# Reworking an antibody Fv against a tail fiber protein

The target is a tail fiber protein: MAMQFNQSRGVIMQGMQAWDENGNIVVDIGDFSTRFVGRYRVHIPNGGNNVFTYIPGINSTNSFAAIMWTEGSLQNSINTEYAAITTDNGFKVMYLPGDRSGEINIDVEVYSFF

The starting Fv, with each chain numbered sequentially: VH: QVQLQQSGAELVKPGASVKLSCKASGYTDDSYYMYWVKQRPGQGLEWIGEINSNNDFTNFNEKFKSKATLTVDKSSSTAYMQLSSLTSEDSAVYYCTRVDEKIYWGQGTLVTVSA VL: DIQMTQSPASLSVSVGETVTITCRASENIDIFLAWYQQKQGKSPQLLVYAISTLADGVPSRFSGSGSGTQYSLKINSLQSEDFGSYYCQHTGQLPYTFGGGTKLEIK

All structures here are computed models of target and binder, and every binding outcome is a prediction rather than a measurement.

## Design 1: Heavy position 53

Heavy Ser53 to Asn changes a CDR-H2 residue that has no steady contact with the target. Owing to this replacement, the complex is predicted to weaken sharply.

The model no longer settles on a reliable binding pose. The contacts don't explain why, though a larger side chain might disturb the loop. The starting design remains the incumbent.

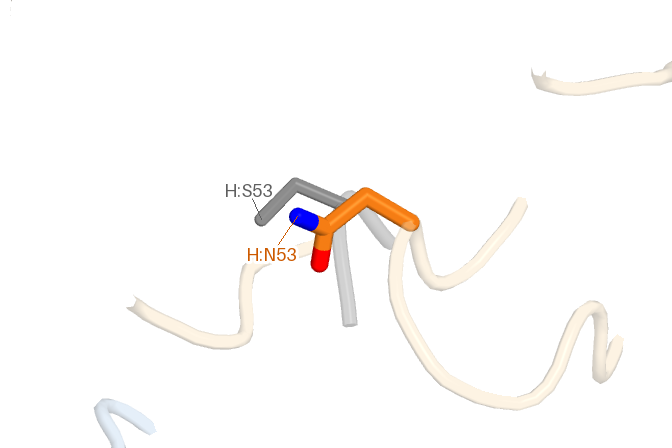
Heavy Ser53 to Asn, with the old side chain gray and the new one orange; target residues, blue in these close-ups, are too distant to appear. Each close-up shows one of several predicted models, with close polar atoms joined by dashes; the text goes by what most predictions agree on, which may be fewer bonds.

## Design 2: Heavy 32, light 30 and 32

The replacements are heavy Tyr32 to Trp, light Asp30 to Asn and light Phe32 to Leu. Asp30 forms a salt bridge with the target's Arg35, while Tyr32 and Phe32 only graze the target's Phe52 and Pro56, respectively. Here's the takeaway for this trio: predicted binding deteriorates.

No dependable pose emerges. Asn lacks the charge that pairs with arginine, which makes it a suspect, but the edits can't be separated. The incumbent stays.

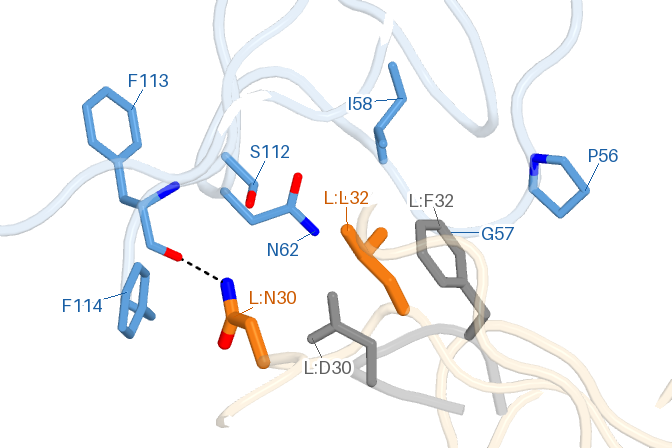
Light Phe32 to Leu and Asp30 to Asn, with target residues including Pro56, Gly57 and Phe114.

## Design 3: Heavy position 31

Heavy Ser31 to Thr alters a CDR-H1 residue that rests against the target's Val51 and hydrogen-bonds to the backbone of its Phe52. As a result of this replacement, predicted affinity falls steeply.

The binder's placement becomes uncertain. Thr keeps the hydroxyl but adds a methyl branch, for which there may be no room so near the target's strand. Ser31 is kept.

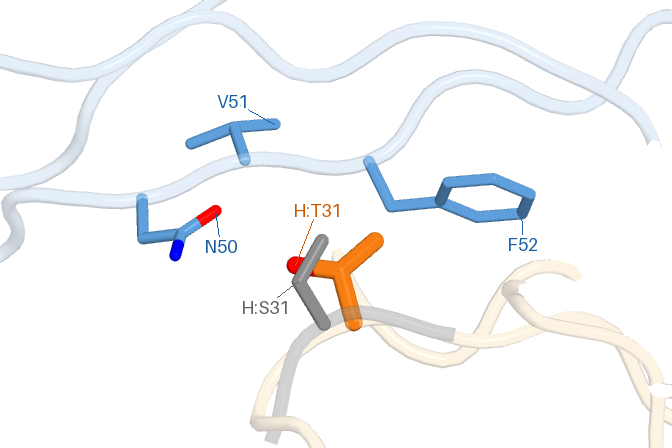
Heavy Ser31 to Thr beside the target's Asn50, Val51 and Phe52.

## Design 4: Heavy 32 and 33, light 32

This design combines heavy Tyr32 to His, heavy Tyr33 to Leu and light Phe32 to Tyr. Tyr33 lies across the target's Phe52, Thr53 and Tyr54, while the other two make only glancing contact. Owing to these replacements, the modelled complex weakens greatly.

There is no trustworthy pose to inspect. Losing Tyr33's broad ring may contribute, but either other edit could be responsible. None is carried forward.

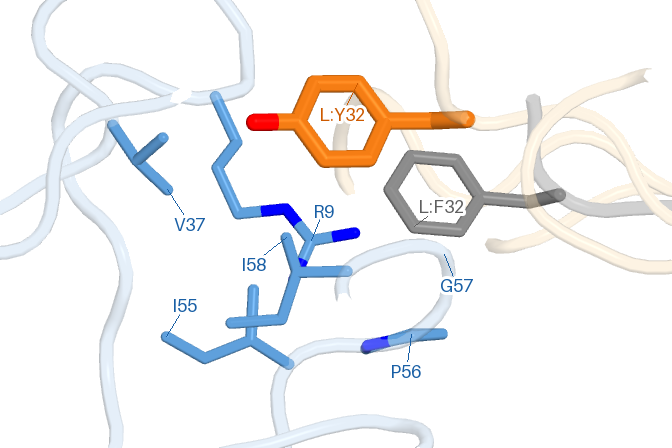
Light Phe32 to Tyr, with target residues including Val37, Pro56 and Gly57.

## Design 5: Heavy position 99

Heavy Val99 to Met lengthens a CDR-H3 side chain nestled against the target's Phe52, Tyr54 and Asn89. Here's the takeaway for Met99: binding is expected to deteriorate.

Met reaches only Tyr54. Heavy Tyr33 loses the target's Phe52, and the backbones of heavy Asp100 and Glu101 lose their hydrogen bonds to its Asn89. New contacts, including a hydrogen bond from light Thr91 to the backbone of the target's Pro56, apparently don't compensate. Compact Val probably seats the loop better, and it stays.

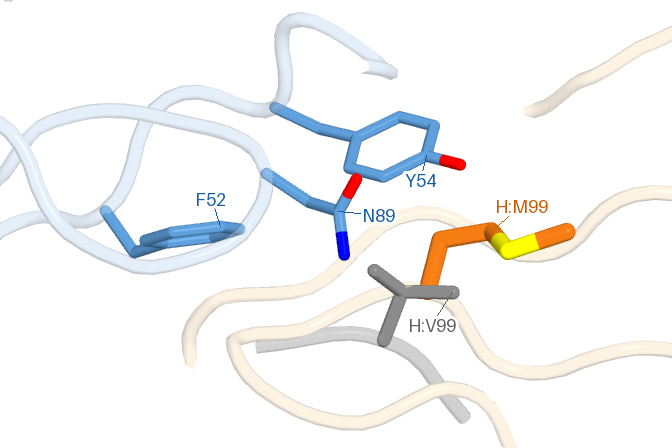
Heavy Val99 to Met among the target's Phe52, Tyr54 and Asn89.

## Design 6: Heavy position 100

Next is heavy Asp100 to Leu. This CDR-H3 residue leans on the target's Phe52, and its backbone hydrogen-bonds to the target's Asn89. As a result of the replacement, computed affinity drops a long way.

The model cannot place the binder with confidence. Leu might seem a natural partner for phenylalanine, and it has the same backbone groups, so Asp's polar side chain may be helping to shape the loop. The incumbent stands.

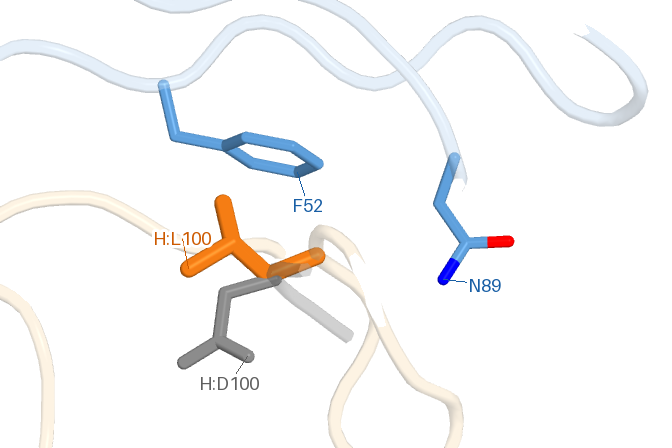
Heavy Asp100 to Leu, laid onto the earlier design's pose, with the target's Phe52 and Asn89.

## Design 7: Light 31 and 96

Light Ile31 to Gly in CDR-L1 comes with light Tyr96 to Ala in CDR-L3. The old side chains sit against the target's Phe114 and Pro56, respectively. Owing to this pair, the complex is predicted to become much weaker.

No convincing pose remains. Both edits strip away nonpolar surface that covered a target ring, a plausible cost, though their shares are unknown. Both are dropped.

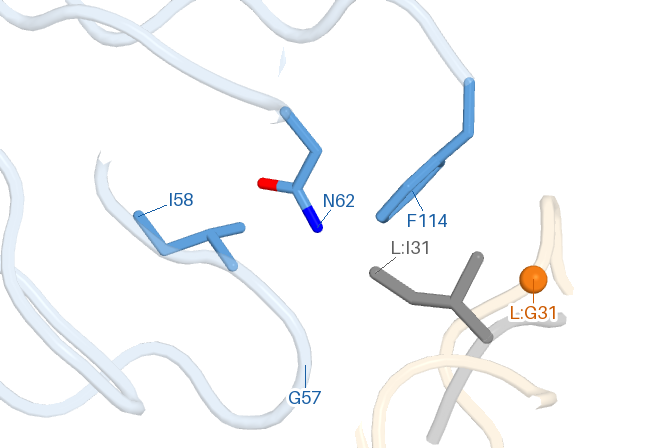
Light Ile31 to Gly near the target's Gly57, Ile58, Asn62 and Phe114.

## Design 8: Heavy 33, 35 and 50

The replacements are heavy Tyr33 to Val, Tyr35 to Phe and Glu50 to Trp. Tyr33 spans the target's Phe52 through Tyr54, Tyr35 presses on that same Tyr54, and Glu50 in CDR-H2 just brushes it. Here's the takeaway for the set: predicted binding improves.

All the new side chains pack against the target's Tyr54, suggesting that this ring prefers nonpolar neighbors to a nearby carboxylate. The gain comes despite Val33's shorter reach, heavy Glu101 losing its backbone hydrogen bond to the target's Asn89, and light Tyr96 leaving the target's Pro56. No single edit can claim the credit, and all three enter the new incumbent.

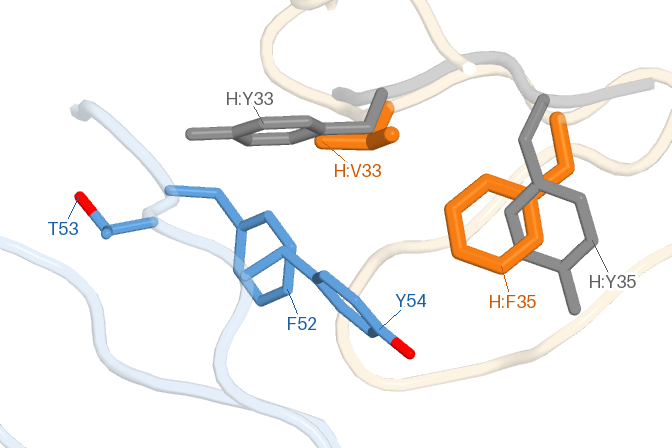
Heavy Tyr33 to Val and Tyr35 to Phe facing the target's Phe52, Thr53 and Tyr54.

## Design 9: Heavy 31, light 30 and 50

Heavy Ser31 to Gly joins light Asp30 to Asn and light Ala50 to Asp. Ser31 hydrogen-bonds to the target's Phe52 backbone, Asp30 pairs with its Arg35, and Ala50 in CDR-L2 lies against its Gly57. As a result of these replacements, predicted affinity decreases severely.

The pose becomes unreliable. The edits remove a hydroxyl, neutralize a salt bridge partner and put a charge at a close contact, and any of these could hurt. The incumbent remains design 8.

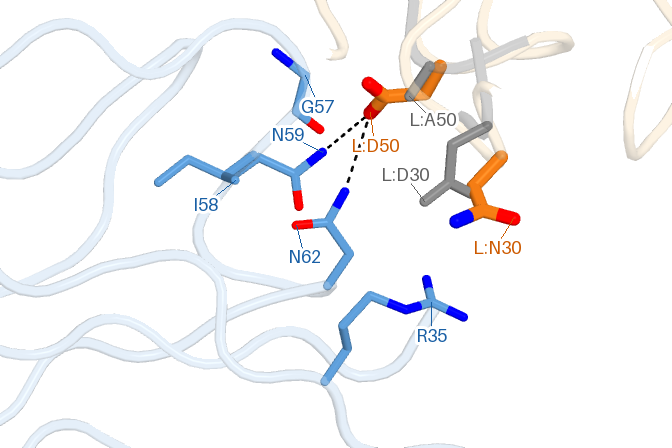
Light Ala50 to Asp and Asp30 to Asn, with target residues including Arg35, Gly57 and Asn59.

## Design 10: Heavy 57 and light 31

Here heavy Phe57 to Gly is paired with light Ile31 to Val. Phe57, in CDR-H2, has no lasting target contact, while Ile31 touches the target's Phe114. Owing to these replacements, the modelled complex strengthens.

Val31 still meets Phe114, so a smaller branched side chain seems sufficient there, and Gly57 has no steady contact either. The contacts don't account for the gain or show which edit supplies it. Both are carried into the new incumbent.

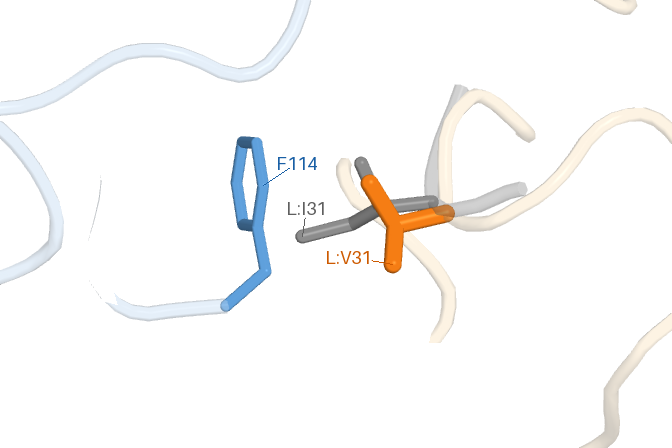
Light Ile31 to Val next to the target's Phe114.

## Design 11: Heavy 100 and 101

Heavy Asp100 to Val and Glu101 to His replace adjacent acids in CDR-H3. Asp100 contacts the target's Phe52 and Asn89, and Glu101 forms a salt bridge with its Lys92. Here's the takeaway for this pair: computed binding deteriorates badly.

The model finds no secure pose. Val may share Leu's difficulty as a nonpolar residue at position 100, and His cannot offer lysine a negative charge. Their effects aren't separable, and both acids stay.

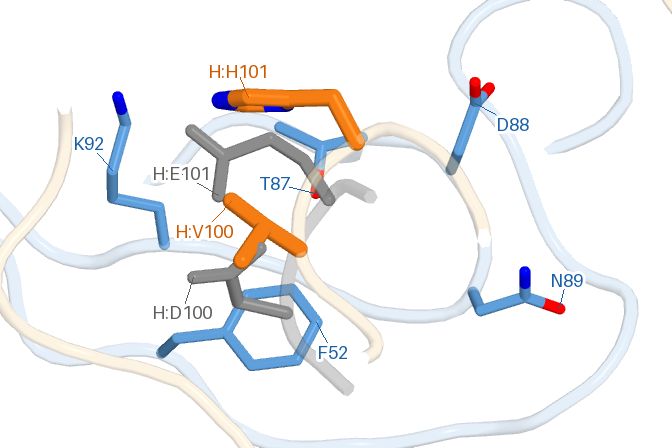
Heavy Asp100 to Val and Glu101 to His, with the target's Phe52, Thr87, Asp88, Asn89 and Lys92.

## Design 12: Heavy position 33

Heavy Val33 to Tyr restores the starting residue, now alongside heavy Phe35 and Trp50. Val33 touches only the target's Tyr54. As a result of this replacement, predicted affinity increases.

Tyr33 again covers the target's Phe52, Thr53 and Tyr54, and it hydrogen-bonds to the Tyr54 backbone. Light Phe32 loses contact with the target's Phe114. A broad ring with a polar tip seems to suit this strand, so design 8 probably gained in spite of Val33. This becomes the incumbent.

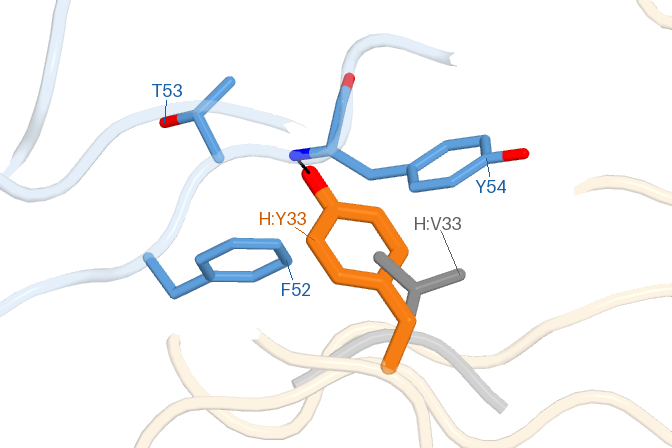
Heavy Val33 to Tyr along the target's Phe52, Thr53 and Tyr54.

## Design 13: Heavy position 102

Heavy Lys102 to Arg exchanges positive side chains at a CDR-H3 position that skims the target's Asn89. Owing to this replacement, little changes: the complex is predicted to hold about as well as before.

Arg makes the same faint contact, as might be expected of a similar residue at the interface's margin. The incumbent keeps Lys102.

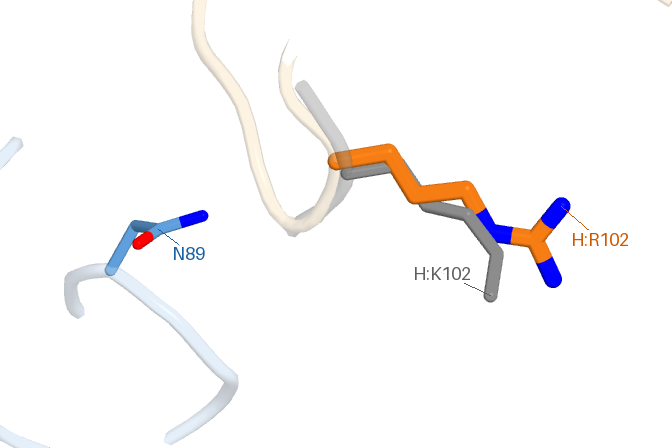
Heavy Lys102 to Arg near the target's Asn89.

## Design 14: Heavy 29, light 30 and 31

The replacements are heavy Asp29 to Glu, light Asp30 to Tyr and light Val31 to Arg. Asp29, in CDR-H1, forms a salt bridge with the target's Lys92, Asp30 forms one with its Arg35, and Val31 rests on its Phe114. Here's the takeaway for the combination: modelled binding deteriorates.

Glu29 keeps the charge but only grazes the target's Asn50 and Lys92, hinting that length matters. Tyr30 lies against Arg35 with no charge to pair, and Arg31 still reaches Phe114. The lost salt bridges are the likely cost, and the incumbent is unchanged.

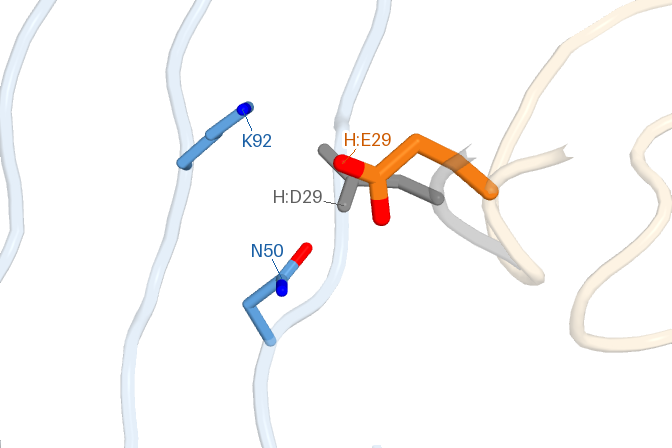
Heavy Asp29 to Glu with the target's Asn50 and Lys92.

## Design 15: Light position 30

Light Asp30 to Tyr now appears alone, at the position that pairs with the target's Arg35. As a result of this replacement, affinity is predicted to decrease.

Tyr30 scarcely touches the arginine, and the salt bridge is gone. This edit is enough to cause a loss, and the Asn variants also fared poorly, so the negative charge probably matters. Asp30 stays.

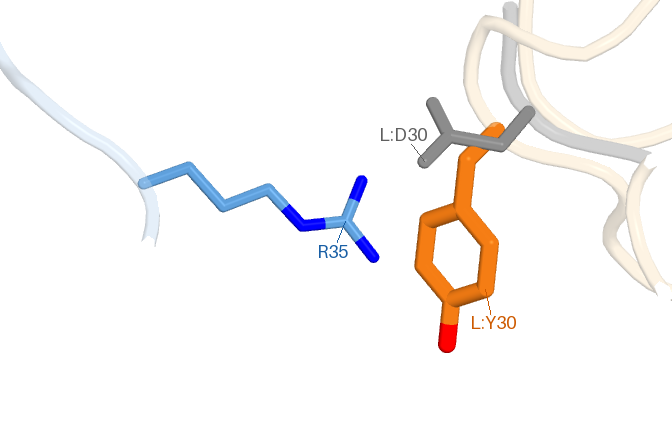
Light Asp30 to Tyr beside the target's Arg35.

## What this target wants from a binder

The best overall is design 12, with a confidently modelled interface and predicted binding far better than the start's. It carries heavy Tyr35 to Phe, Glu50 to Trp and Phe57 to Gly, plus light Ile31 to Val.

Its sequences are: VH: QVQLQQSGAELVKPGASVKLSCKASGYTDDSYYMFWVKQRPGQGLEWIGWINSNNDGTNFNEKFKSKATLTVDKSSSTAYMQLSSLTSEDSAVYYCTRVDEKIYWGQGTLVTVSA VL: DIQMTQSPASLSVSVGETVTITCRASENIDVFLAWYQQKQGKSPQLLVYAISTLADGVPSRFSGSGSGTQYSLKINSLQSEDFGSYYCQHTGQLPYTFGGGTKLEIK

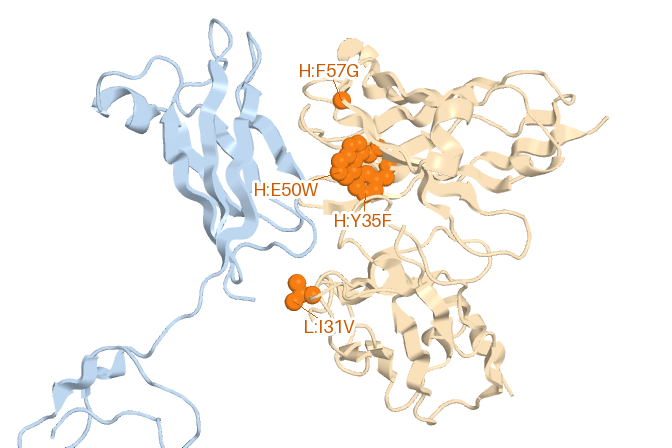
The final complex, with the target pale blue, the binder pale orange and side chains that differ from the start as orange spheres.

The predictions favor aromatic cover for the target's strand from Val51 to Tyr54. Heavy Tyr33 spans much of it and bonds to its backbone, while heavy Phe35, heavy Trp50 and light Tyr96 gather around Tyr54. Close fits call for compact residues: Ser at heavy 31 for the backbone hydrogen bond, and Val at heavy 99. Modest nonpolar contact, from Val at light 31, appears enough for the target's Phe114.

They also favor acids opposite the target's positive charges, with heavy Asp29 and Glu101 at Lys92 and light Asp30 at Arg35. Heavy Asp100 is worth keeping beside the target's Phe52 and Asn89.

The models argue against removing those acids, lengthening heavy Val99, branching heavy Ser31, or cutting back light 31 and 96 together. Even positions without steady contact need care: heavy 57 accepts Gly, but Asn at heavy 53 brings a large predicted loss.